User: What chemical problem does this site on the sliding clamp C-terminal domain-containing protein pose for a 93-residue minibinder?

The target sequence is: MELSSFTMQTLKNFSSINPNLVINPGKSVMTMSEAKNILAQATVPEEFDRTFGIYDLSEFLSVVNLFDAANLKLDDQFATIGDTSGRAKIKYFFSDTEMLTSPSKPIVMPDPEVTFTLDQTTLANLKRAASALGHSEVSITGSNGVVTLTVVDTSNSTSNTYSIDVDGEYKSEDFNFILNISNLRMIASDYKVEISSKLISQFTSTSDDMDLKYWVALEKSSTYKD

The starting binder is: GSDYSKYSKEDIFMGLQMLADVLEQVEELEAKEGSNVFEVELIVPAEEEQYLDALREFLKDMGFDMEVLSIEPVVGANGRREKIRIRLRIRRR

Predicted starting complex, target first:
Amino acid sequence: MELSSFTMQTLKNFSSINPNLVINPGKSVMTMSEAKNILAQATVPEEFDRTFGIYDLSEFLSVVNLFDAANLKLDDQFATIGDTSGRAKIKYFFSDTEMLTSPSKPIVMPDPEVTFTLDQTTLANLKRAASALGHSEVSITGSNGVVTLTVVDTSNSTSNTYSIDVDGEYKSEDFNFILNISNLRMIASDYKVEISSKLISQFTSTSDDMDLKYWVALEKSSTYKD
Amino acid sequence: GSDYSKYSKEDIFMGLQMLADVLEQVEELEAKEGSNVFEVELIVPAEEEQYLDALREFLKDMGFDMEVLSIEPVVGANGRREKIRIRLRIRRR
């Protein structure tokens, strides 16, 4: 089999979440951070026919990238990775999946209290502002029918802030949901974001060519009333 | 509503992940049997037993009572990560 550019992009992104990866039969690829605060799921165009474990995903991707159009043959204990000529190849041994961190299922998203659109430019600007201001958190609030994202230091009320209004909806104005920017490790895309008072968020890519979701834990400093 | 303030971020996150597994099994059994009582099984790393209290709270919020029937080790290869089999009775209120 040959891995698509989307699959390679996805696996590269997932390697920033967890060095381990367990592939299961089918088209669904998932990873979960070791801190258990990020879960990612993608549907890829490839159909995998077996379960296999990768201990060092970055190393695996480096091996695949040794070949311009790498061909993978999956066996029980290893993959043979080579060019289409069959002249050059690497035997890449799988790891025992029982020793790896891997999610078994995606998260069932509770009914959200807040939903908003986060386009790629806004996500990039939030990260740039966080770096420039030296802040690590984004506050999500609502007022007058508008959702506002604020880059903030929640420990210092006199610090500088960056804020932007986004299209969204909410059931009650009595909320302040907090995300840590370091947990926003998703692929650059437009997202539909759903926030639950059960301290979980779901980021769904709205790009036509991406079937991609992230679940990110909220900070416990988040508040919601009603 | 349930009070989640006593649970860590990890407990909440992993409890929601376990909830997905339980609900999938309940849905399958409900389609087959039409019962209000379901027996489901989780096979997870032994350390994940700690998330069962958060799972119980999430199920309670959804109108289910959870009873732990047994927790037993699963035989694994030498030097492998230990797993447990958790058997649950889930009752719709």

Reply: The binder has to cover a greasy patch while accommodating the charged and polar groups around it. The target's Met32, Ile38, Leu39, Ile107 and Ile200 supply hydrophobic surface, bordered by Lys36, Asn37, Lys105, Lys198 and Glu219. The binder lays its first helix across this site, with help from its second helix and loops. All structures and binding effects here are model predictions, not experimental findings.

User: Does changing the binder's Lys9 to Gln weaken or strengthen its grip?

Reply: It strengthens the predicted grip, and this mutant becomes the working design. Lys9, in the first helix, forms a salt bridge with the target's Glu219 and rests against Lys220. Gln instead hydrogen bonds to Asn37, Glu219 and the backbone of Leu218, and touches Ala217. Elsewhere, the binder's Tyr4 and Phe13 reach the target's Leu199 and Val216, respectively, while its Ser5 and Tyr7 lose backbone hydrogen bonds to Lys220. An amide can both donate and accept hydrogen bonds, which probably suits this polar edge better than a positive charge.

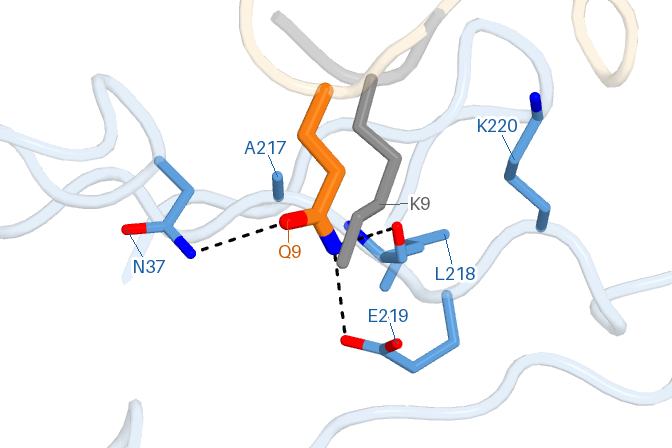
Binder Lys9 to Gln, with the old side chain gray, the new one orange, and target Asn37, Ala217, Leu218, Glu219 and Lys220 blue. Throughout, dashed lines are the polar contacts of just the one model drawn; the text follows the consensus of the predictions, so the two can differ.

User: How does Phe13 to Met change binding?

Reply: It boosts predicted binding, so Met13 joins Gln9 in the working design. This first-helix position faces the hydrophobic patch. Both side chains contact the target's Lys36, Asn37, Ile38, Leu39, Ile200 and Trp215, but Met gives up Ile107, Val216 and Ala217. The lost contacts do not explain a gain; perhaps a nonaromatic side chain fits more comfortably than a broad, rigid ring.

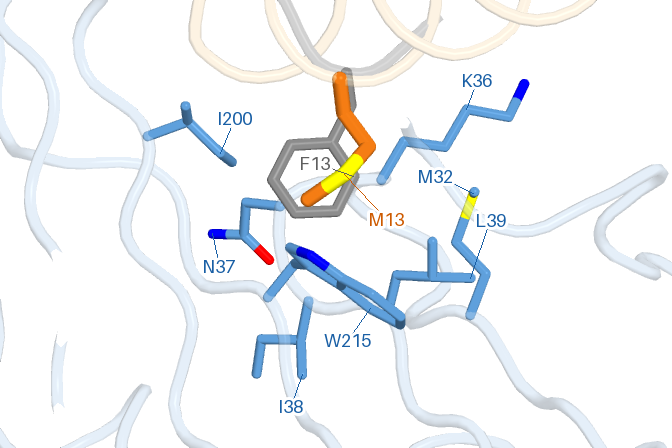
Binder Phe13 to Met, with target Met32, Lys36, Asn37, Ile38, Leu39, Ile200 and Trp215.

User: Is Gln17 to Met affinity-enhancing, affinity-reducing or neutral?

Reply: Neutral in the predictions, so Gln17 stays. One helical turn beyond Met13, it hydrogen bonds to the backbone of the target's Lys105. Met trades that for nonpolar contact with Leu39 and Pro103. The binder's Tyr51 also gains a hydrogen bond to the target's Lys36, while its Asp61 sits less snugly against Lys198. The gains and losses may cancel.

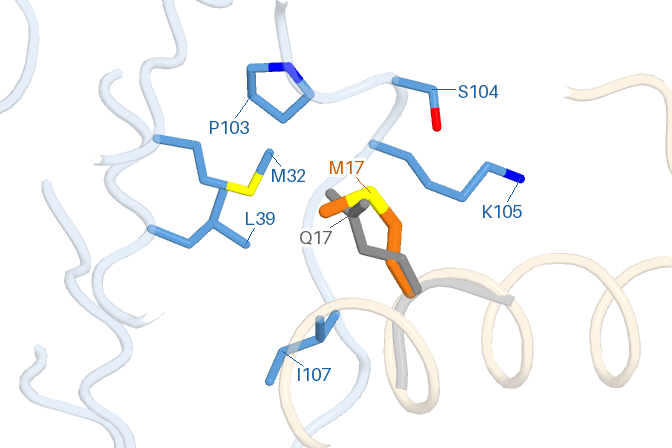
Binder Gln17 to Met, with target Met32, Leu39, Pro103, Ser104, Lys105 and Ile107.

User: Is binding stronger or weaker with Met62 to Phe?

Reply: Neither; it is computed to be about equal, and Met62 remains. Met, in the second helix, has no lasting contact with the target, whereas the ring reaches Val108 and Pro110. The binder's Leu19, Ala20 and Asp21 also settle against the target's Val108, Ile107 and Lys105, respectively. Why the added contact brings no benefit is unclear.

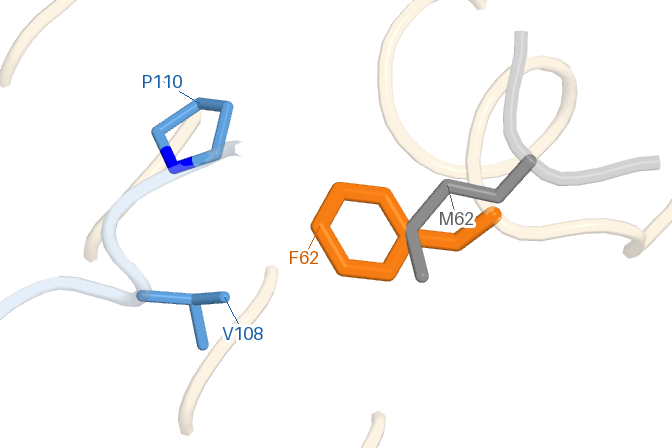
Binder Met62 to Phe, with target Val108 and Pro110.

User: Is the Ser5 to Thr mutant an improvement?

Reply: No, predicted binding is neither better nor worse, and Ser5 is kept. In the binder's opening loop, Ser only grazes the target's Leu199 and Lys220. Thr, with its extra methyl group, rests against Leu199, apparently too small a gain to matter.

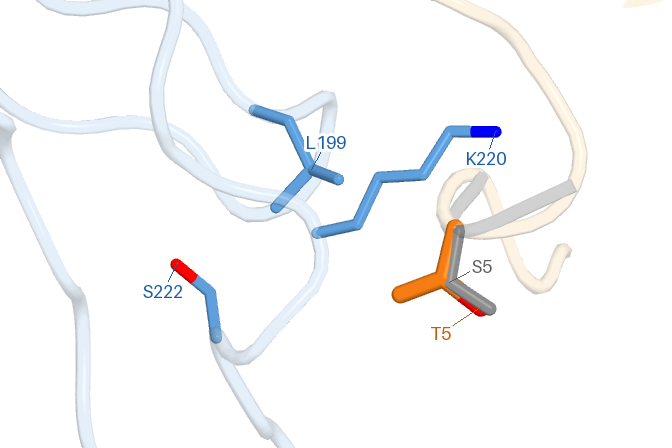
Binder Ser5 to Thr, with target Leu199, Lys220 and Ser222.

User: Does Gly79 to Ser reduce affinity?

Reply: No, modelled affinity seems steady, and the working design keeps Gly. This loop residue makes no consistent contact with the target, and Ser merely brushes the target's Glu98, probably too lightly to help.

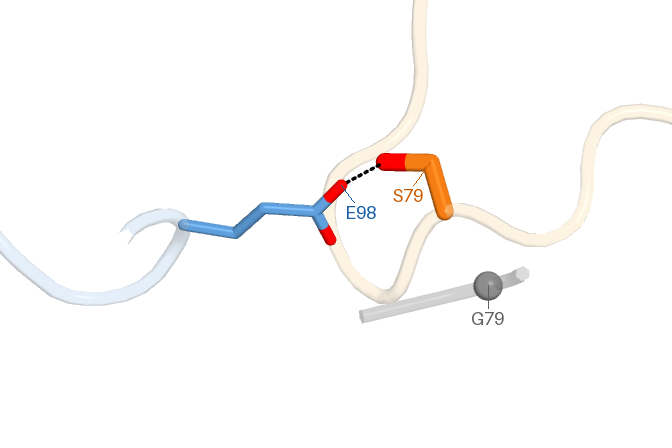
Binder Gly79 to Ser near target Glu98, with the old binder overlaid on the new pose.

User: Does Gly1 to Leu tighten or loosen the grip?

Reply: Neither, the predicted grip is essentially unchanged, so Gly1 stays. At the tip of the chain, Gly skims the target's Asp226. Leu finds no stable partner, although the binder's Asp21 nestles against the target's Lys105. A hydrophobic side chain presumably offers little without a surface to cover.

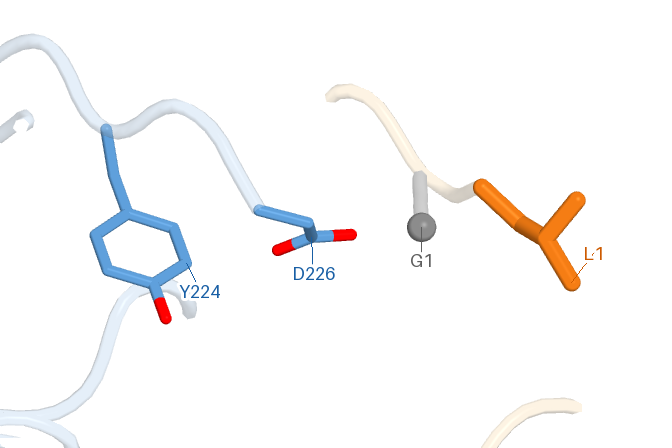
Binder Gly1 to Leu, with target Tyr224 and Asp226.

User: What does Tyr4 to Phe do to binding?

Reply: It leaves computed binding as is, and Tyr4 remains. In the opening loop, Tyr lies against the target's Lys198 and Leu199, while Phe keeps only Lys198. Both the hydroxyl and the Leu199 contact appear dispensable.

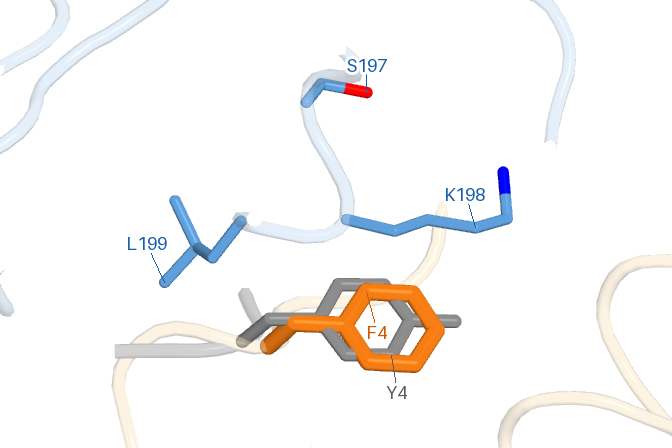
Binder Tyr4 to Phe, with target Ser197, Lys198 and Leu199.

User: How would you categorise Met13 to Ile?

Reply: As affinity-neutral by prediction, so Met13 holds its place. Ile retains the target's Lys36, Asn37 and Ile200, lets go of Ile38, Leu39 and Trp215, and picks up Ile107. The binder's neighbouring Ile12 also reaches the target's Ile200. The patch seems to accept more than one aliphatic shape.

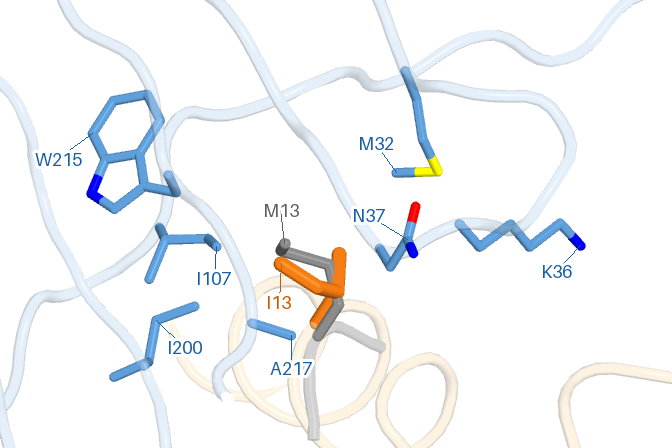
Binder Met13 to Ile, with target Met32, Lys36, Asn37, Ile107, Ile200, Trp215 and Ala217.

User: Stronger or weaker for Ser2 to Tyr?

Reply: About equal in the model, and Ser2 is retained. Ser, in the opening loop, has a backbone hydrogen bond with the target's Tyr224. The new Tyr makes no dependable contact, while the binder's Asp21 leans on the target's Lys105. That peripheral hydrogen bond seems to contribute little.

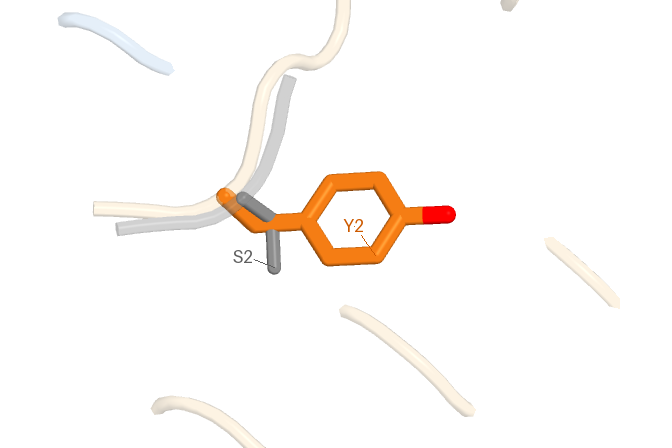
Binder Ser2 to Tyr, with no target residue near enough to draw.

User: Does Arg81 to Met improve binding?

Reply: No, it is expected to bind neither better nor worse, so Arg81 stays. In the working design, this loop residue only glances off the target's Glu98 and Leu100, and Met has no persistent contact. The positive charge probably does little for the interface.

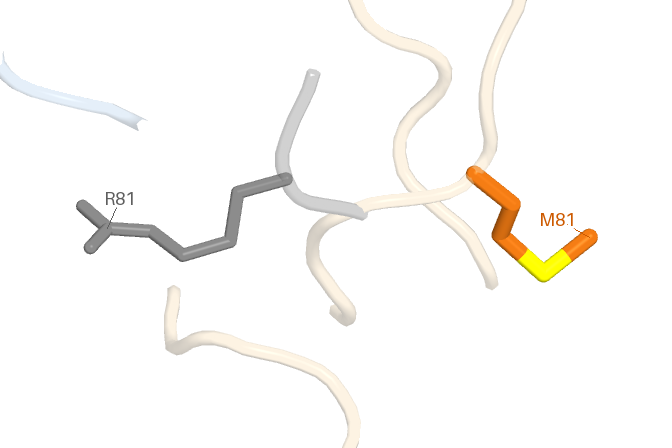
Binder Arg81 to Met, with the old binder overlaid on the new pose and no target residue near enough to draw.

User: Does Glu10 to Val lower affinity?

Reply: No, predicted affinity holds steady, and Glu10 is kept. In the first helix, Glu lies along the target's Lys36 and forms a salt bridge with it. Val preserves the contact without the charge pairing. Exposed salt bridges compete with water, which may be why this one can be spared.

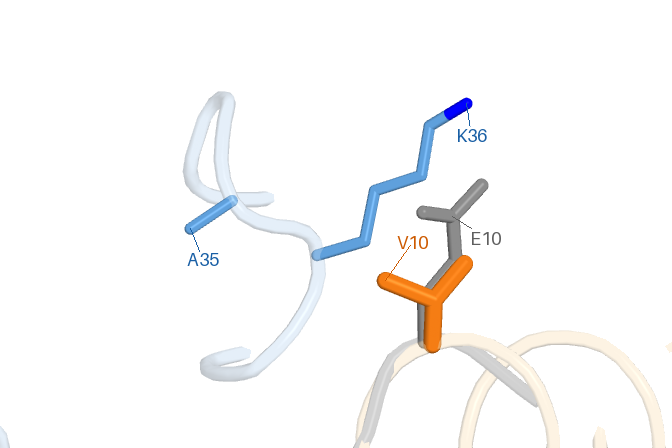
Binder Glu10 to Val, with target Ala35 and Lys36.

User: Does Glu10 to Asp weaken or strengthen the grip?

Reply: Neither, the modelled grip is much the same, so Glu10 remains. Asp still touches the target's Lys36 but loses the salt bridge, perhaps because it is shorter. The binder's Asp21 also comes to rest on the target's Lys105. As with Val, the charge pairing looks optional.

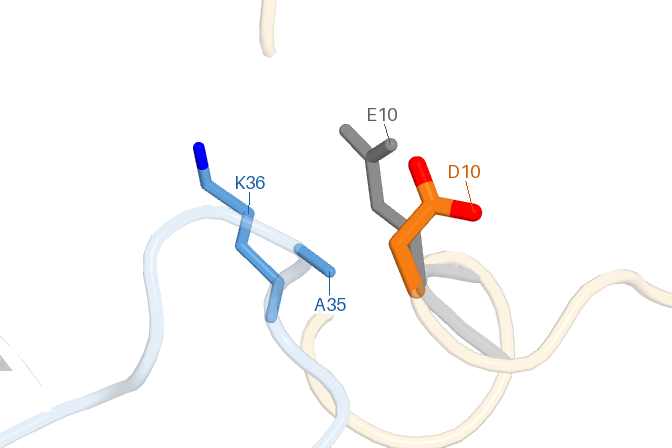
Binder Glu10 to Asp, with target Ala35 and Lys36.

User: How does Met13 to Leu affect binding?

Reply: It leaves predicted binding where it is, and Met13 stays. Leu keeps the target's Lys36, Asn37, Ile38 and Leu39, and exchanges Ile200 and Trp215 for Met32. The binder's Glu10 loses its salt bridge to the target's Lys36, and its Asp21 tucks against Lys105. With Met, Ile and Leu performing alike, nonaromatic hydrophobic character seems to matter more here than exact contacts.

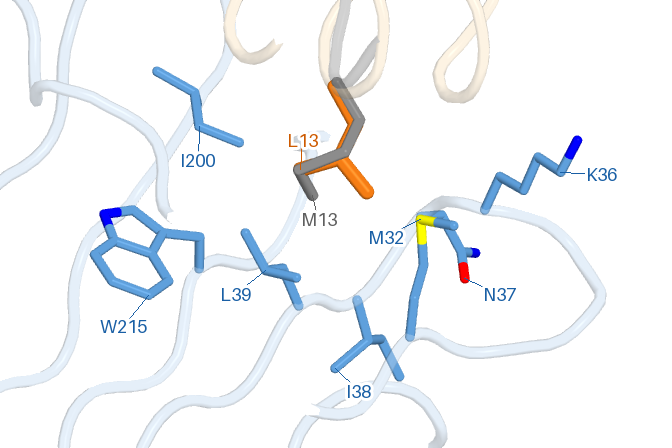
Binder Met13 to Leu, with target Met32, Lys36, Asn37, Ile38, Leu39, Ile200 and Trp215.

User: Which category does Glu10 to Phe fall into?

Reply: Affinity-reducing, according to the predictions, so the working design keeps Glu10. Phe touches the target's Lys36 without a salt bridge, but so do Val and Asp, at no apparent cost. Here the binder's adjacent Gln9 also loses its hydrogen bond to the target's Asn37. The bulky ring may disturb that polar network, a cost seemingly not offset by the binder's Asp21 settling against the target's Lys105 or its Lys83 forming a salt bridge with Glu98.

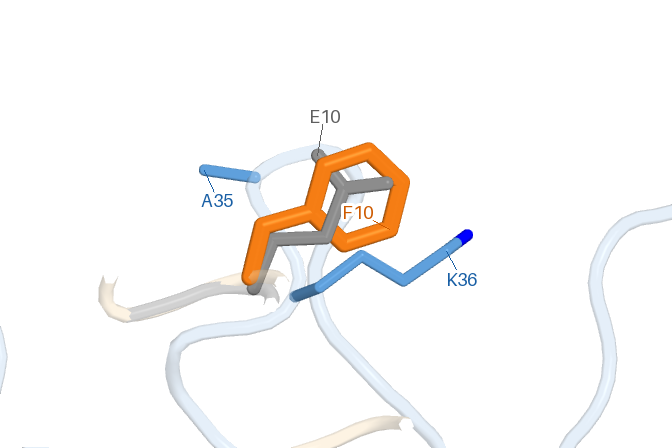
Binder Glu10 to Phe, with target Ala35 and Lys36.

User: Which design comes out best overall?

Reply: The one carrying Lys9 to Gln and Phe13 to Met. It is predicted to bind far better than the starting design, and its modelled interface is confident.

Its sequence is: GSDYSKYSQEDIMMGLQMLADVLEQVEELEAKEGSNVFEVELIVPAEEEQYLDALREFLKDMGFDMEVLSIEPVVGANGRREKIRIRLRIRRR

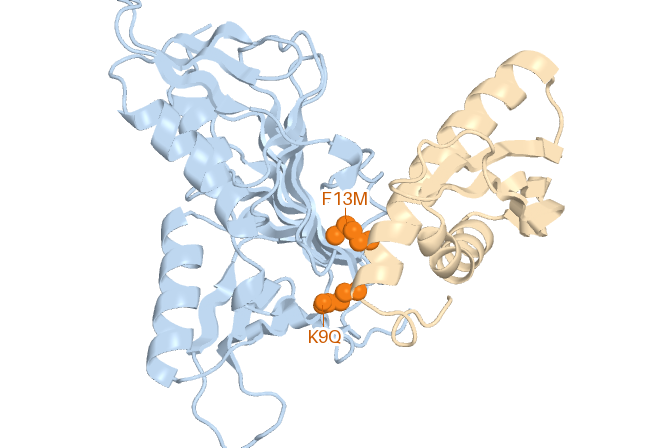
The whole final complex, with the target pale blue, the binder pale orange, and the side chains that differ from the start as orange spheres.

User: What does this target want from a binder?

Reply: The predictions favor a first helix with Gln at position 9, hydrogen bonding to the target's Asn37, Leu218 backbone and Glu219, and a nonaromatic hydrophobic residue at 13, where Met, Ile and Leu serve about equally. Position 17 accepts Gln or Met, and position 10 accepts Glu, Asp or Val.

Other modelled contacts are not tested by direct changes. The binder's Met14 covers the target's Met32 and Lys36, and its Leu16 covers Ile107, Pro110 and Ile200. Its acidic Asp21 and Glu24 pair with the target's Lys105, while its Phe58 and Asp61 engage Lys198.

The changes tried in the loops and at position 62 bring no predicted benefit. The predictions argue against Lys at position 9 and against the bulky ring of Phe at either 10 or 13.